Engineer: The target is bacterial 2-amino-4-hydroxy-6-hydroxymethyldihydropteridine pyrophosphokinase: MSANETAGGGGLVANVFIGLGSNLGDRRRWLEQALAKLQAHPAVKVQRQSSLYRTEPVGLREQPEFLNQVVEVATRLAAPALLEVLLQIEKDLGRVREQKWGPRNIDLDLLAYDQLQLEAPALRLPHPALRARRFVLAPWAEIAPDFVLPDAKQTVAALLQQCPDHAAVIKLET

The starting nanobody, numbered sequentially along the chain: EVQLVESGGGLVQAGGSLRLSCVASGIDLTQSNPAWYRQPPGNERDWVATIGMEPVYEADSVKGRFTVSRDNAKNTLYLQMNSLEPEDTATYYCWDRFYRIWGQGTLVTVSS

The two are predicted to dock like this:
Amino acid sequence: MSANETAGGGGLVANVFIGLGSNLGDRRRWLEQALAKLQAHPAVKVQRQSSLYRTEPVGLREQPEFLNQVVEVATRLAAPALLEVLLQIEKDLGRVREQKWGPRNIDLDLLAYDQLQLEAPALRLPHPALRARRFVLAPWAEIAPDFVLPDAKQTVAALLQQCPDHAAVIKLET
Amino acid sequence: EVQLVESGGGLVQAGGSLRLSCVASGIDLTQSNPAWYRQPPGNERDWVATIGMEPVYEADSVKGRFTVSRDNAKNTLYLQMNSLEPEDTATYYCWDRFYRIWGQGTLVTVSS
């Protein structure tokens, strides 16, 4: 019995969405590396990826703009185990000692896990705050406009249309 | 209003300890995966530690010396820093990925 087996049953769970964001250093490279690590994970299959989107930071005036992306995966991991994989990828990227891409700020956030509604410390699904943000909804709607969030009972496209967050979000060329 | 306020910084001798606090208002920090970052003088901001569901994730440079924790009752994130070295001198920031907001920072100076 391998201790590395997943807790999510045996089959692939589809309609799992992950938000990626970076605003320090070589942001495109950090996003590419994060996505590559997801693609390389044996329990995760990347199904779709959005374009990159650029947004203005809030708070600190001297920060670069954020780059954001949403990806859809299929996975045999349960949602808590998937979150831990995401956080481990963030940590692994922090081990890059070379100054090739500058400082690191890379966030991988679990946005939704099929129709699961979960209320646990450090893990709420669908993600209650991020799913209301334009920098999440715009790239998400690009790849899965018809996905219905189980708590809101609305599609991603509908949530984007009524989104109260007016921050500018610019889709970048591939 | 969403706000993060760091405190607990100061001057400490090498080998010493400090505990930093990040008090959140307007959000429930304990329902996220907040992180600590630091910015050494004249350098870019760098990741220090993130709290997950169970384990703490920490940068290799601080492994075994720094511990992140939280107090749900106080909506507060902590960074316990032990065995401090002069290279740990930096402004330390709390980061909330949900609202994409930084605190104002707290300065830690480690003298040799």

Analyst: All structures and outcomes here are a model's predictions, unverified by measurement.

Engineer: In the binder's CDR1, Q31 rests against target R124. In CDR3, R97 forms salt bridges with target E90, D107 and D109. What would you expect from Q31->I/R97->K?

Analyst: Expect roughly unchanged binding, so the baseline stays. I31 adds contacts with target H127 and P128, while K97 keeps the bridges to E90 and D109. Lysine's positive charge probably still suits this acidic patch.

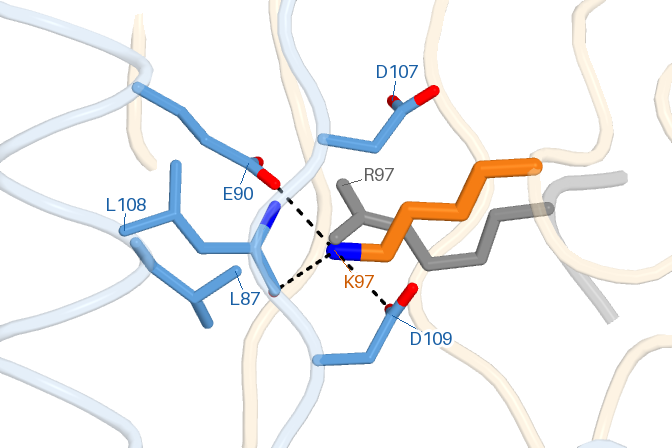
R97->K beside target E90, D107 and D109, with the old side chain gray, the new one orange and the target blue. The close-ups each come from a single predicted structure, whose polar contacts are dashed; the text follows the consensus of the predictions, so the two can differ.

Engineer: Binder Y99, also in CDR3, grazes target V58, A129 and R133. R97->G/Y99->H: keep or toss?

Analyst: Toss; predicted binding worsens greatly, with no reliable placement. Glycine cannot make salt bridges, a plausible cause, though H99 may contribute.

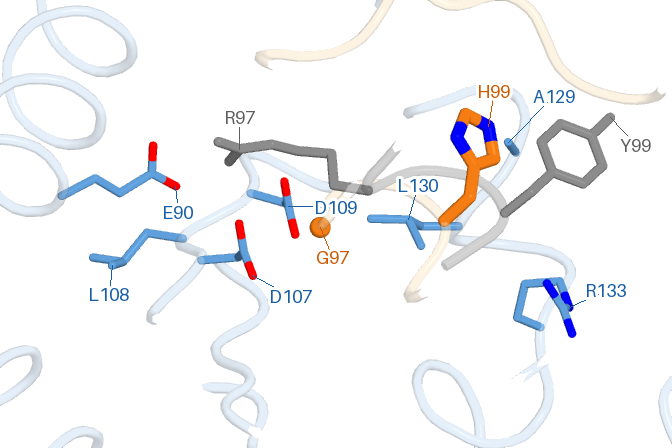
R97->G/Y99->H near target E90, D107, D109, A129 and R133.

Engineer: The binder's CDR3 residue R100 lies against target F66 and F135 and hydrogen-bonds to N68. Would R97->G/R100->K be preferred over the baseline?

Analyst: No, the baseline is predicted to bind far better. This variant's placement is also uncertain. Sharing R97->G with the previous variant points suspicion at the missing charge.

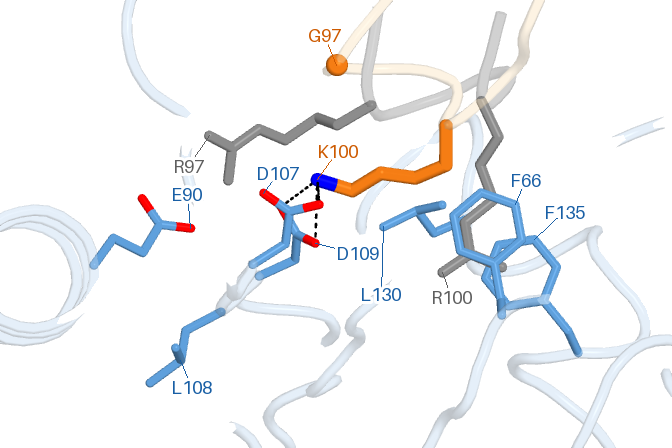
R97->G/R100->K amid target F66, E90, D107, D109 and F135.

Engineer: What happens if we go with Q31->Y/R97->N, replacing the binder's contacts with target R124 and the acidic patch?

Analyst: Predicted binding gets weaker, and the model cannot settle on an arrangement. Asparagine is short and neutral, probably a poor match for the carboxylates. The tyrosine's own effect can't be separated here.

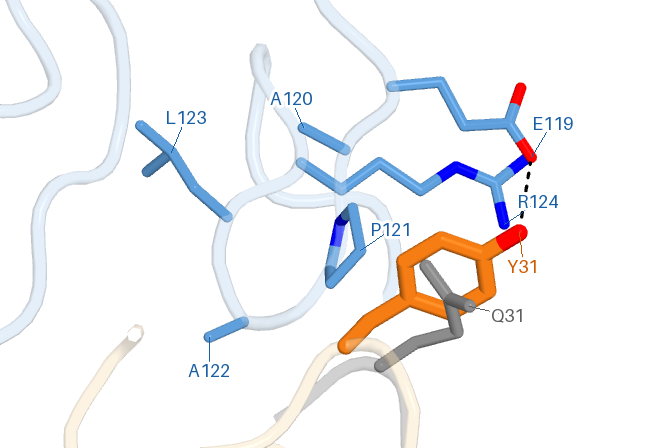
Q31->Y near target E119, A120 and R124.

Engineer: Binder T30, in CDR1, brushes target P121 and A122. Is binding preserved with T30->K/R100->Q?

Analyst: No, it's predicted to drop, with no dependable docking. Glutamine lacks arginine's reach and charge, which may matter beside the target's aromatic rings, but either edit could be responsible.

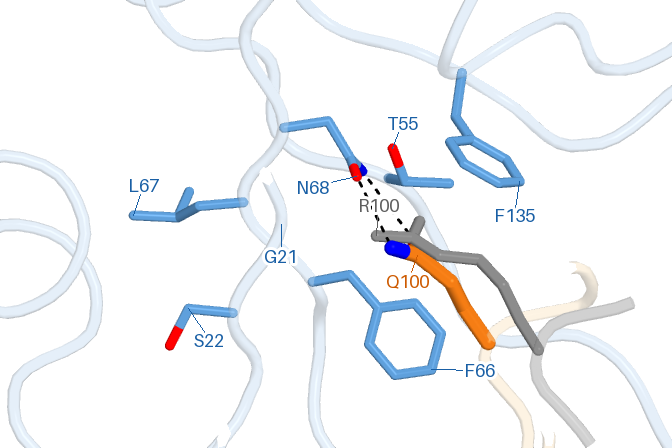
R100->Q near target F66, N68 and F135.

Engineer: The binder's S32, in CDR1, has only a glancing contact with target A122. What would you expect from S32->N?

Analyst: Expect stronger binding, probably; this becomes the baseline. N32 still just skims A122, and binder R97 loses a hydrogen bond to the backbone of target L108, so the contacts don't explain the gain.

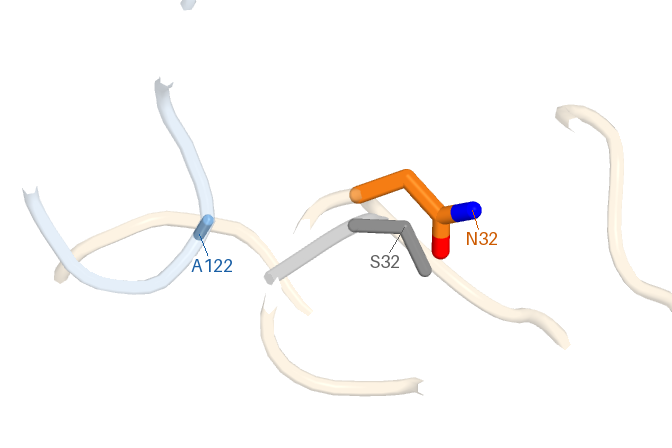
S32->N beside target A122.

Engineer: In this baseline, the binder's CDR2 residue E58 only brushes target K91. E58->I: keep or toss?

Analyst: Toss; modelled binding worsens. I58 finds no lasting partner and the binder shifts, losing contacts with target L87, K91 and A122. An acid may suit that lysine's surroundings better than a hydrophobic group.

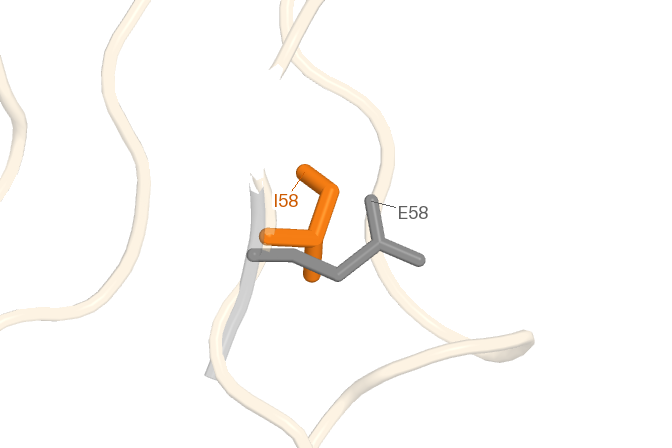
E58->I with the earlier binder laid onto the variant's pose, and no target residue near enough to draw.

Engineer: Binder D28 in CDR1 grazes target R124, and E54 in CDR2 grazes target E84. Would D28->Y/E54->I be preferred?

Analyst: No, the baseline is expected to bind far better, and the variant has no trustworthy placement. Both edits trade acids for bulkier, more hydrophobic groups, but such faint contacts don't explain the loss.

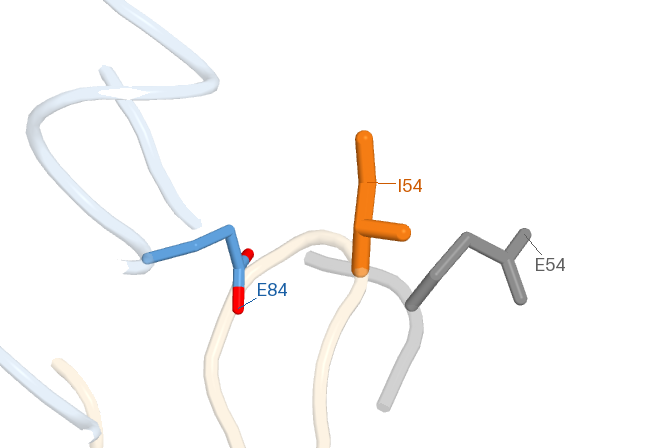
E54->I near target E84, with the variant laid onto the earlier design's pose.

Engineer: The binder's CDR3 residue F98 sits against target H127 and A129. What happens with F98->D?

Analyst: Predicted binding gets much weaker, leaving the arrangement unresolved. Aspartate probably forfeits the ring's packing and brings a negative charge close to the target's acidic patch.

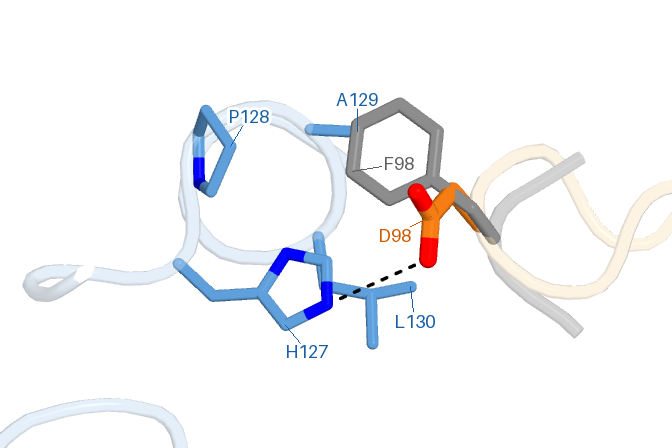
F98->D near target H127, A129 and L130.

Engineer: Binder E58 skims target K91, while R100 contacts target Q63, F66, N68 and F135. Is binding preserved with E58->P/R100->G?

Analyst: No, it's predicted to fall sharply, with no credible docking. Proline removes the acid and constrains the backbone, while glycine removes a whole side chain. Either could account for it.

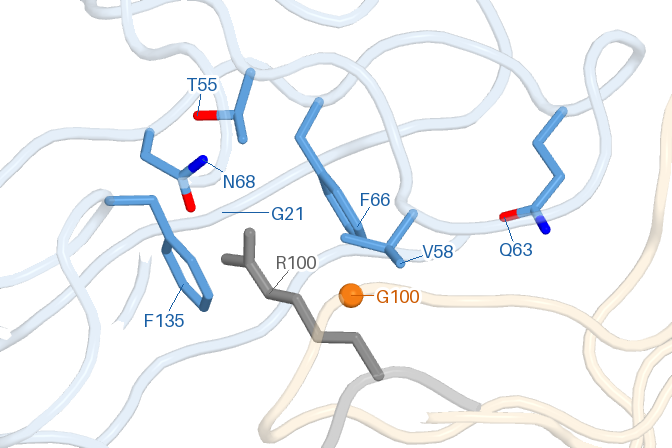
R100->G near target Q63, F66, N68 and F135.

Engineer: The binder's CDR2 residue Y57 hydrogen-bonds to target E84 and leans on L87, Q88 and K91. What would you expect from Y57->N together with R100->K?

Analyst: Expect roughly unchanged binding, so the baseline stays. The binder docks differently, however. N57 has no stable contact, while K100 bridges to target D107 and D109 and meets L130 and F135. Those bridges may offset the lost tyrosine contacts.

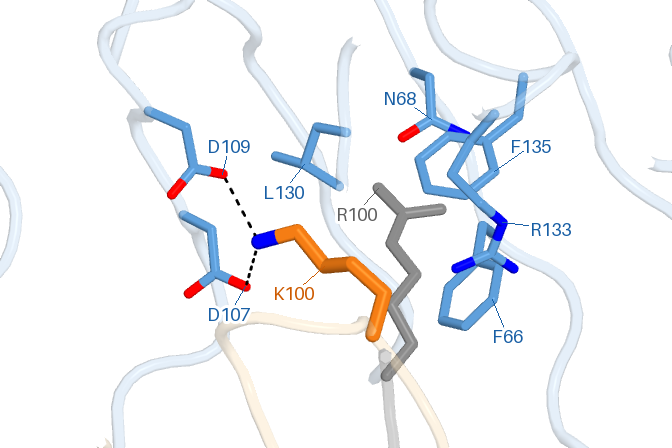
R100->K among target D107, D109, L130 and F135.

Engineer: Y57->W alone puts a larger ring where the binder meets that helix around target E84. Keep or toss?

Analyst: Either; predicted binding is about the same, and we retain the baseline. The binder shifts and W57 meets target W101 instead. New contacts with target Q63, P103 and P121 may balance those lost at L87, A122 and R124.

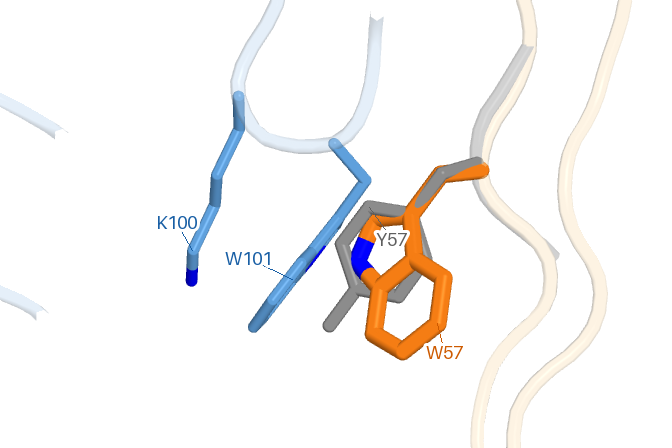
Y57->W near target K100 and W101, with the earlier binder laid onto the variant's pose.

Engineer: The binder's CDR2 residue P55 rests on target E84, and E58 just reaches target K91. Would P55->R/E58->D be preferred?

Analyst: Yes, it's predicted to bind far better and becomes the baseline. R55 hydrogen-bonds to target Q88, and D58 makes both a salt bridge and a backbone hydrogen bond with K91. The shorter acid may position its charge better, though neither edit can be credited alone.

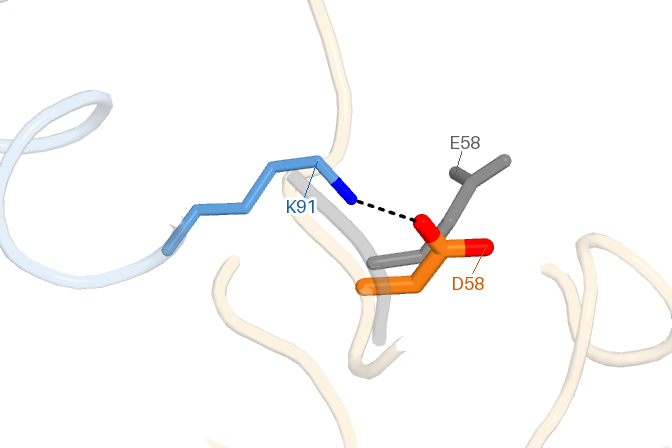
E58->D beside target K91.

Engineer: Binder Y57 still lies along the target helix, and R97 still bridges to target E90, D107 and D109. What happens with Y57->N/R97->E?

Analyst: Predicted binding gets much weaker, with no convincing placement. Y57->N appeared in a tolerated pair earlier, so the likelier cause is glutamate being repelled by the acidic patch.

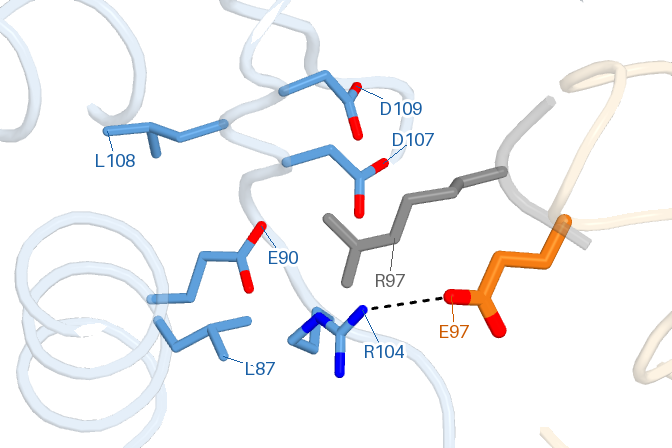
R97->E near target E90, D107 and D109.

Engineer: Binder Q31 still rests against target R124. Is binding preserved with Q31->Y alone?

Analyst: Preserved and improved, by prediction, so we carry it forward. Y31 spreads across target E119, A120 and R124, probably helped by its broad ring. Binder N32, F98 and Y99 also gain contacts with target H127, D109 and A129, respectively. The earlier loss with Q31->Y/R97->N therefore likely came from N97.

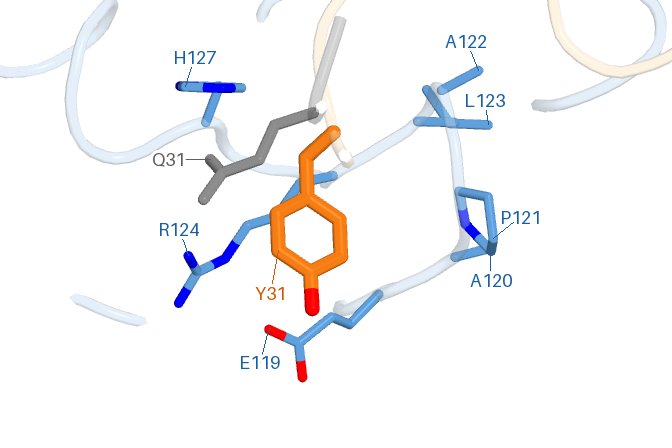
Q31->Y beside target E119, A120, R124 and H127.

Engineer: Which design comes out best overall?

Analyst: That variant, carrying Q31->Y/S32->N/P55->R/E58->D. It has a confidently modelled interface and is predicted to bind far better than the start: EVQLVESGGGLVQAGGSLRLSCVASGIDLTYNNPAWYRQPPGNERDWVATIGMERVYDADSVKGRFTVSRDNAKNTLYLQMNSLEPEDTATYYCWDRFYRIWGQGTLVTVSS

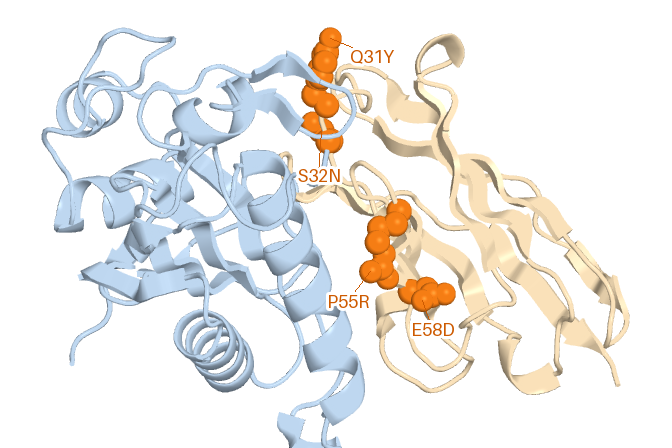
The final complex, with the target pale blue, the binder pale orange and the changed side chains as orange spheres.

Engineer: What does this target want from a binder?

Analyst: The predictions favor a long, positive side chain at binder position 97, facing target E90, D107 and D109. Beside it, they favor aromatic F98 against target H127, and arginine at 100 against target F66 and F135, though lysine there is tolerated in another pose.

Along the target helix, they favor the binder pair R55 and D58, meeting Q88 and K91. Binder Y57 packs there too, but can be replaced without predicted loss when the pose changes. In CDR1, they favor tyrosine at 31 and asparagine at 32.

They argue against a neutral or acidic residue at binder position 97, aspartate at 98 and isoleucine at 58. Glycine or glutamine at 100 and the pair D28->Y/E54->I also look unfavorable, though those edits never appear alone.